# Side-chain swaps in a nanobody designed against a YbaB/EbfC family protein

The target was a YbaB/EbfC family nucleoid-associated protein from Glycomyces.

Target sequence: MSEDSAEEMRGKAKAIERIAVELRAEAISEGGAVRVVAGAADSIWELDLRLNAFELSGVELGELIVETIKDANRKAGAEMAEQAGQIMGREISPESFDGTPERIEREEEQR

Starting nanobody, numbered sequentially along the chain: EVQLVESGGGVVQPGGSLRLSCVASRIITDKSIFAWYRQTPGNQRDWLATIVSDEFILYADSVKGRFTVSRDNAKNTVYLQMNSLRPEDTALYYCRDIAYPYWGQGTLVTVSS

Modelled complex:
Amino acid sequence: MSEDSAEEMRGKAKAIERIAVELRAEAISEGGAVRVVAGAADSIWELDLRLNAFELSGVELGELIVETIKDANRKAGAEMAEQAGQIMGREISPESFDGTPERIEREEEQR
Amino acid sequence: EVQLVESGGGVVQPGGSLRLSCVASRIITDKSIFAWYRQTPGNQRDWLATIVSDEFILYADSVKGRFTVSRDNAKNTVYLQMNSLRPEDTALYYCRDIAYPYWGQGTLVTVSS
């Protein structure tokens, strides 16, 4: 019935919302100096630095943090794509949830 | 923290069209997921649409075919294009980044003769 179809779409929308709120992905730099936990939509929930992080210069540490954030965001995007795809009943490209570079994300090789 | 400001509401006659805007306080990306809702007095907010990506948009049956969600990341803006408006579409309309539990003030749409 039409009403059952409407409830299905609302259920999918709620499931997407739950994933977007609860999803977390972790990245840890080589050597363990930097740990980042990211969520959906470029959210950053945790940034942990171990003592060996402070053996780096400020510039080196900043670059490592940015790299680790990019890794965490990439993992979060891939996980979001997988779970959203299961809810939608079809595959969703991880590139739809990359999030890191804004502009021309679809054909990144060209940019 | 992402704050969203809705605008573009107004009074329109049945069968008319209106485009609502939702401007984000921070840069939005293709990873951002937005949803539109509406609310009439005495009722809970009713879900209308969710844009998961430009290629994956969910619509409630009540608005499918009449409403279209889109976004322009360069302007930090999400749009709701509303066509073939009916009196029952009269409501306060909200947008939300669904990763965050914040609501704006909404924008009022009135469909009446």

All structures and outcomes were computed, with designs ranked by their predicted interfaces and none tested experimentally.

## 1. Y100F and P101E

Both swaps lay in the binder's CDR3, where Y100 grazed target S43 and P101 had no stable contact. The pair ranked better than the start and became the reference. F100 packed against target S43 and E101 reached target V21, although binder I33, F56 and L58 each lost a contact. Engaging a strand and a helix from this loop probably helped, but the swaps' shares could not be separated.

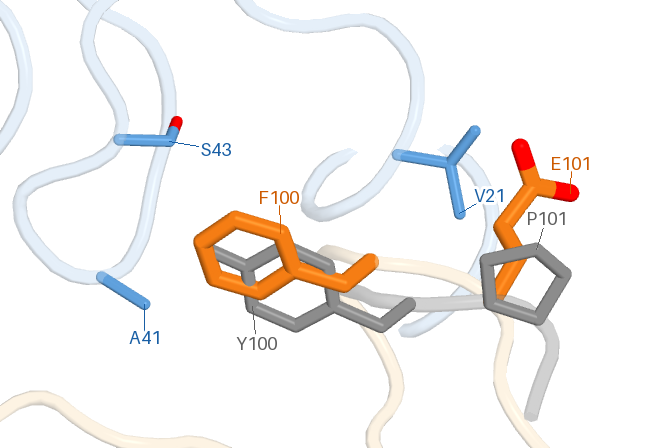
Y100F and P101E near target V21, A41 and S43, with old side chains gray, new ones orange and target residues blue. Each close-up shows one of several predicted models, with close polar atoms joined by dashes; only those that persist from model to model count as bonds in the text.

## 2. T50K

T50, in CDR2, lay in light contact with A13 and E17 on a target helix. The calculation strongly disfavored lysine there, and the reference was kept. The nanobody adopted a different pose, in which K50 had no consistent partner. Despite the nearby acid, the space probably could not hold a long, charged side chain.

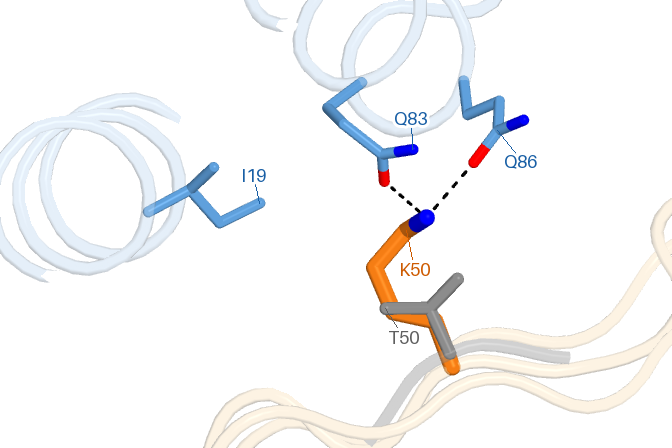
T50K with target I19, Q83 and Q86, the earlier binder superposed on the variant's pose.

## 3. S32R and A99L

S32 in CDR1 brushed target A41, while A99 in CDR3 rested on target A40. The variant ranked level with the reference and was not adopted. R32 still only brushed A41, and L99 lay against target A20 and V21. Binder T50 gained a hydrogen bond to target E17 and binder S53 met target F97, but binder K31 and F100 lost packing. Gains and losses apparently canceled.

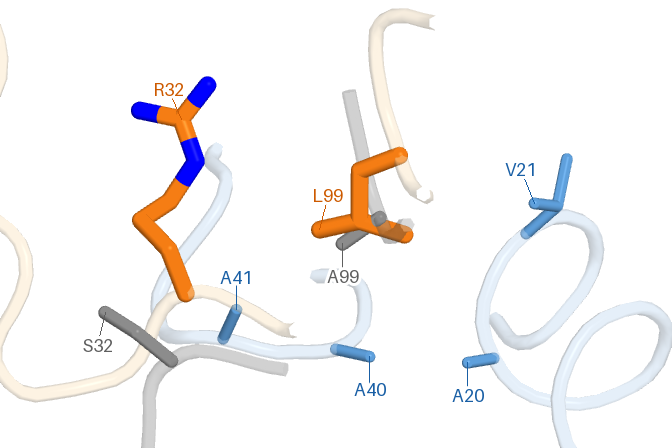
S32R and A99L beside target A20, V21, A40 and A41.

## 4. E55R

This swap reversed the charge of a CDR2 residue that made only a glancing contact with target S96. The ranking was essentially unchanged, so E55 stayed. R55 packed against target P101 but formed no salt bridge, suggesting a peripheral position where charge mattered little.

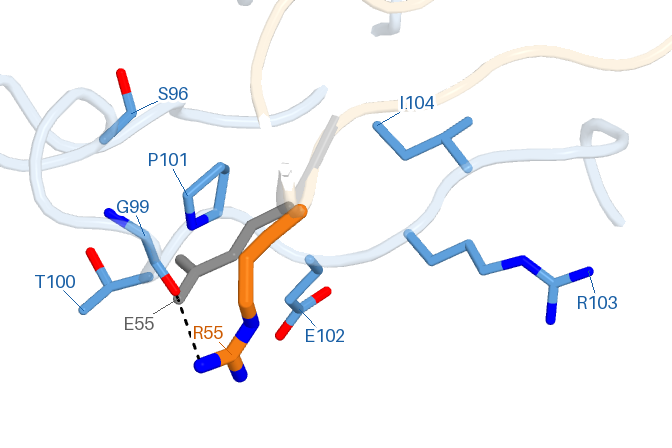
E55R alongside target S96 and the stretch from G99 to I104.

## 5. K31T and E101T

K31 in CDR1 formed a salt bridge with target D42, hydrogen-bonded to the backbone of target F97, and packed among these residues and A41, D98 and G99. Binder E101 touched target V21. The double swap ranked far worse and was discarded. The variant could not be placed reliably on the target. Threonine lacks the reach and charge of either original residue, but which loss mattered more was unresolved.

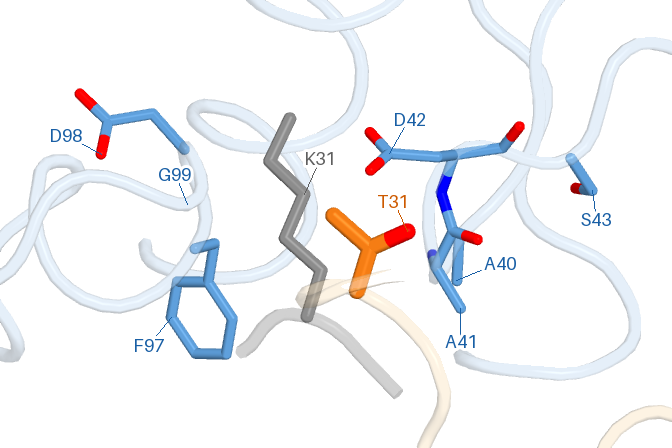
K31T superposed on the reference pose, with target A40 to S43 and F97 to G99.

## 6. V52Y

V52 in CDR2 sat against target F97. The calculation was indifferent to tyrosine, and valine was retained. Y52 added packing with target I16 and M80 and a hydrogen bond to the backbone of target E17, while binder I33 reached target A41. This hydrophobic patch appeared to have room for a ring, but the extra contacts brought no advantage.

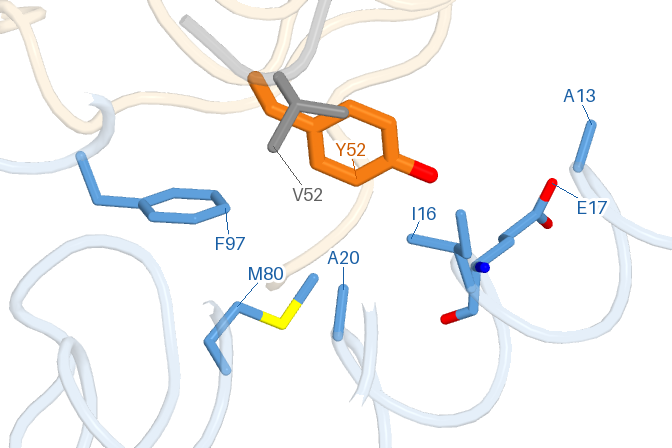
V52Y among target A13, I16, E17, A20, M80 and F97.

## 7. K31S and V52I

Here K31, the salt-bridge partner of target D42, was shortened, and V52, against target F97, was slightly enlarged. The pair ranked about the same as the reference, which stood. S31 hydrogen-bonded to D42 and still touched F97, while I52 also reached target I16. Binder T29 gained its own hydrogen bond to D42, and binder F56 met target R90. Neutral hydrogen bonds may have replaced the salt bridge, or I52 may have offset its loss.

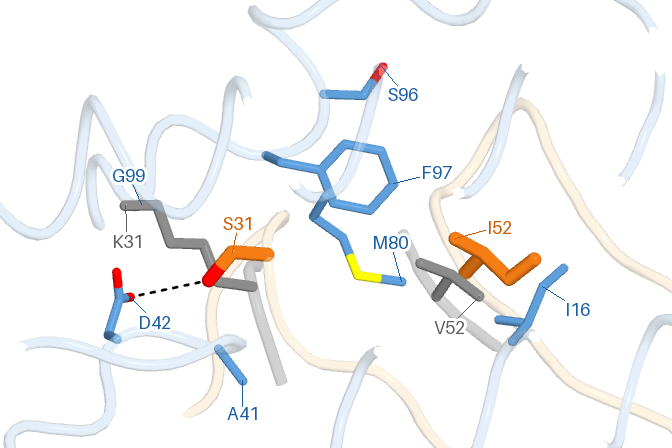
K31S and V52I with target I16, A41, D42, M80, S96, F97 and G99.

## 8. K31G and S32V

These CDR1 swaps removed the lysine lying between the target's D42 and D98 loops and replaced the serine that skimmed target A41. The calculation disfavored the pair, and neither was kept. G31 scarcely reached target A41 and F97, V32 packed on A41, and the pose shifted. Binder T29, I33 and F56 gained contacts, but binder Y37 lost its hydrogen bond to target E17, and F100 and E101 lost their packing. Glycine, with no side chain to offer D42, may have loosened the loop's hold.

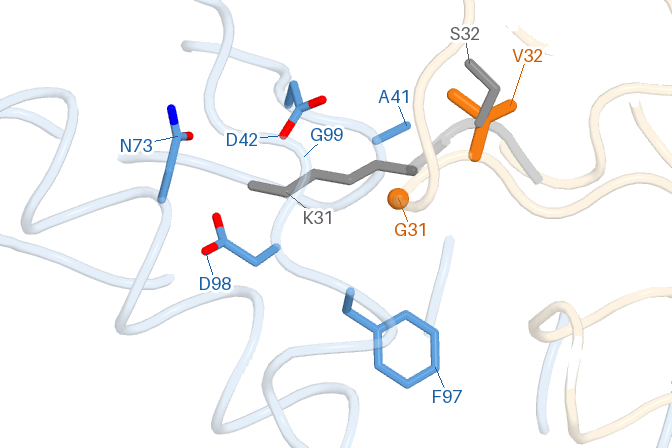
K31G and S32V near target A41, D42, N73 and F97 to G99.

## 9. E101V

Binder E101, which packed against target V21, was exchanged for a hydrophobic residue. The design ranked worse, leaving the reference in place. V101 preserved that contact, and binder V52 gained one with target I16, so the contacts did not explain the decline. Glutamate's charge or length may have suited this position.

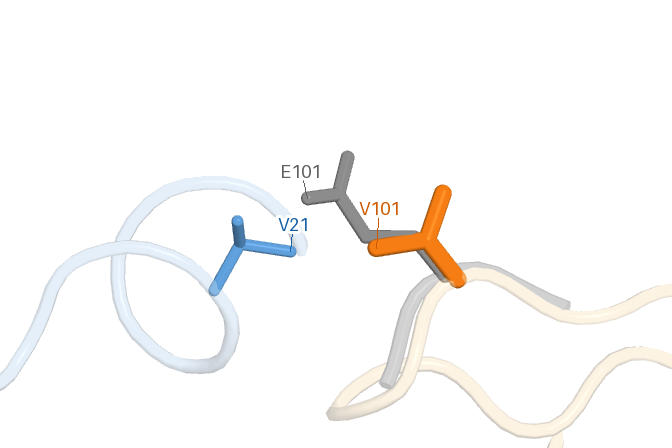
E101V next to target V21.

## 10. D30G and F100V

D30 in CDR1 leaned on target G99, and F100 in CDR3 on target S43. Together the swaps were disfavored and were not carried forward. G30 only grazed target S96, V100 made no lasting contact, and binder E101 left target V21. The smaller residues probably fell short of the target, although either swap could have caused the decline.

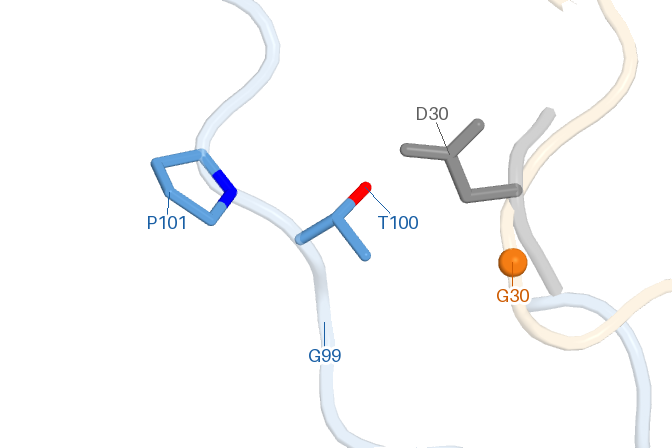
D30G near target G99, T100 and P101.

## 11. K31V and E101F

Hydrophobic side chains replaced binder K31, which paired with target D42, and binder E101, which touched target V21. The variant ranked below the reference and was set aside. V31 contacted only target A41, while F101 still packed on V21. Valine cannot hydrogen-bond to D42 through its side chain, a plausible cost, but removing E101 had already been disfavored on its own in round 9.

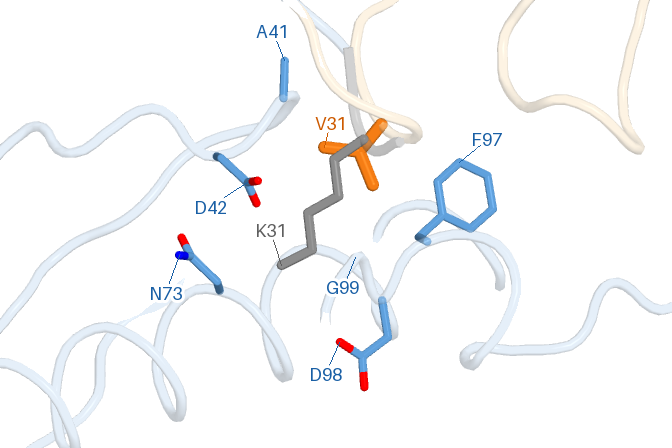
K31V with target A41, D42, N73 and F97 to G99.

## 12. I98K

I98 in CDR3 packed against E17 on the target helix. Lysine was heavily disfavored by the calculation, so isoleucine remained. No dependable binding pose emerged. As in round 2, a positive charge near E17 did not help, perhaps because it would be partly buried where nonpolar packing was needed.

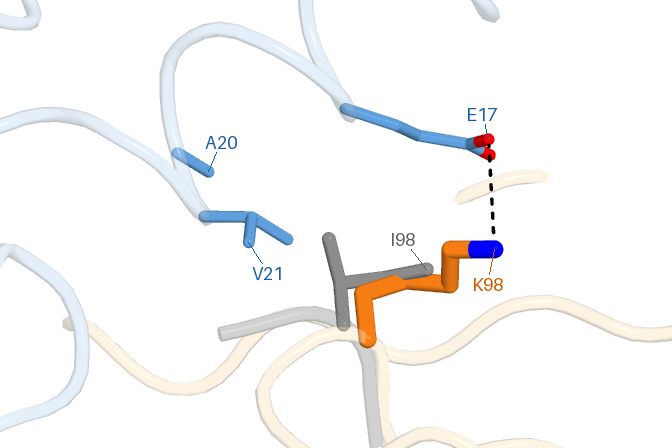
I98K beside target E17, A20 and V21.

## 13. L58W

L58 in CDR2 nestled among the target's helical residues M9, A13 and M88. With tryptophan the design ranked much worse and was dropped. The prediction did not settle on a confident complex. The site was hydrophobic, but the rigid indole was probably too large for a space that accommodated leucine.

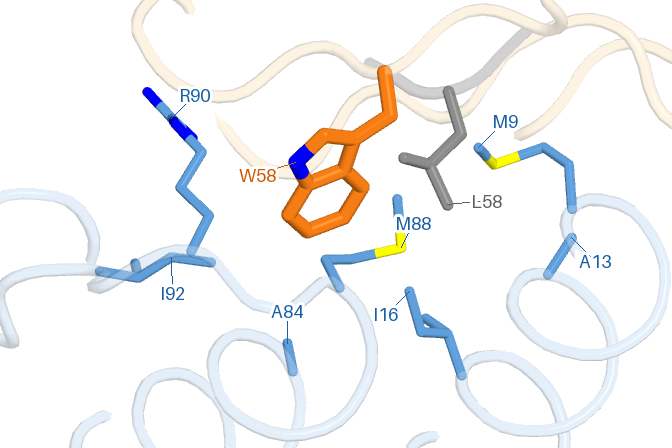
L58W with target M9, A13, I16, A84, M88, R90 and I92.

## 14. F56L

F56 in CDR2 packed broadly against target I16, A84, M88, I92 and F97. The calculation favored leucine, and this design became the reference. L56 retained only M88, while binder T50 hydrogen-bonded to target E17 and binder V52 reached target I16. The smaller side chain may have let CDR2 seat more comfortably. Both gains had also appeared in variants that ranked no better, however, so neither was a sufficient explanation.

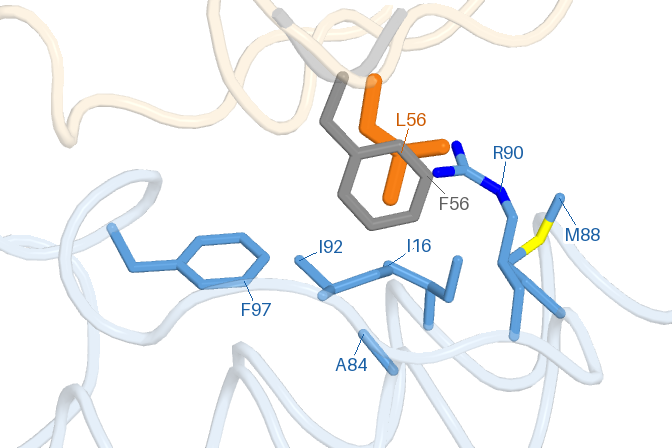
F56L among target I16, A84, M88, R90, I92 and F97.

## 15. K31R and S53T

Binder K31 still bridged to target D42 and packed on the surrounding loops, while S53 in CDR2 touched target F97. The pair ranked better and was carried forward as the reference. R31 kept the salt bridge, packed against target N73, F97 and D98, and hydrogen-bonded to the backbone of all three. T53 contacted target S96 as well as F97, and binder L56 reached target I92. Arginine's multiple hydrogen-bond donors probably suited this site, although threonine's added methyl group may also have contributed.

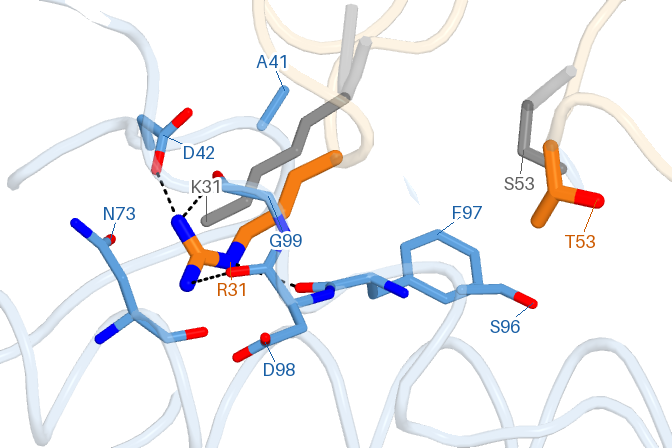
K31R and S53T with target A41, D42, N73 and S96 to G99.

## 16. T29H

T29 in CDR1 hydrogen-bonded to target D42. Histidine ranked worse, and the reference was unchanged. H29 packed against target A41 and D42 without that bond. Binder R31 lost its packing on target N73, while binder W47 gained a backbone hydrogen bond to target R10. A small hydroxyl-bearing side chain seemed to fit the acidic loop better than a ring.

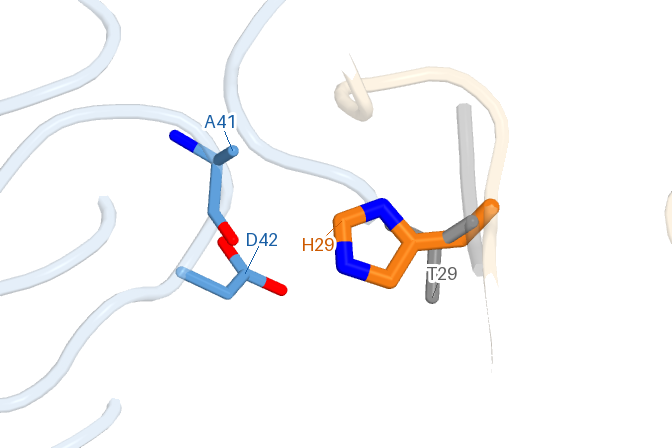
T29H near target A41 and D42, the earlier binder superposed on the variant's pose.

## The resulting design and the target's preferences

The best design came from round 15 and carried K31R, S53T, F56L, Y100F and P101E. It ranked far better than the start, with a confidently predicted interface.

Final sequence: EVQLVESGGGVVQPGGSLRLSCVASRIITDRSIFAWYRQTPGNQRDWLATIVTDELILYADSVKGRFTVSRDNAKNTVYLQMNSLRPEDTALYYCRDIAFEYWGQGTLVTVSS

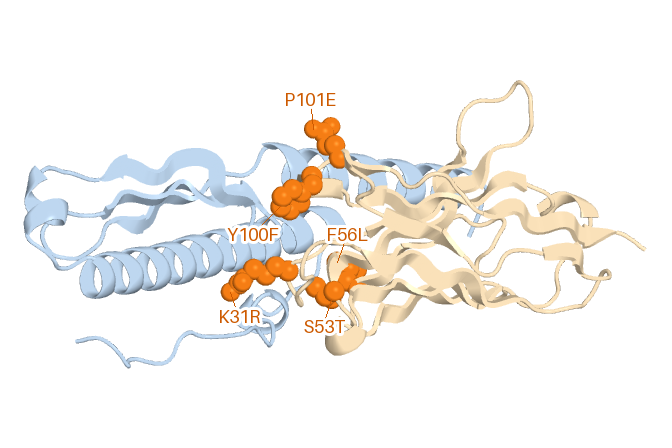
The final complex, with the target pale blue, the binder pale orange and side chains that differ from the start as orange spheres.

At the target's D42 loop, the predictions favored hydrogen-bond donors in CDR1: threonine at binder position 29 and arginine at 31, which also reached nearby target backbone. Position 31 was never changed alone, so its preference remained an inference.

Against target M9, A13, I16, M88, I92 and F97, they favored moderately sized aliphatic residues, namely binder V52, L56 and L58, with T53 alongside. In CDR3 they favored I98 against target E17, F100 against target A41 and S43, and E101 beside target V21. Framework contacts were present but untested: binder Y37 with target E17, D46 with target R10, and W47 with target M9, R10 and A13.

The predictions argued most strongly against lysine at binder positions 50 or 98, tryptophan at 58, and paired threonines at 31 and 101. Histidine at 29 and valine at 101 were also disfavored. Positions 52 and 55 tolerated change without benefit, and added contacts alone did not reliably improve predicted binding.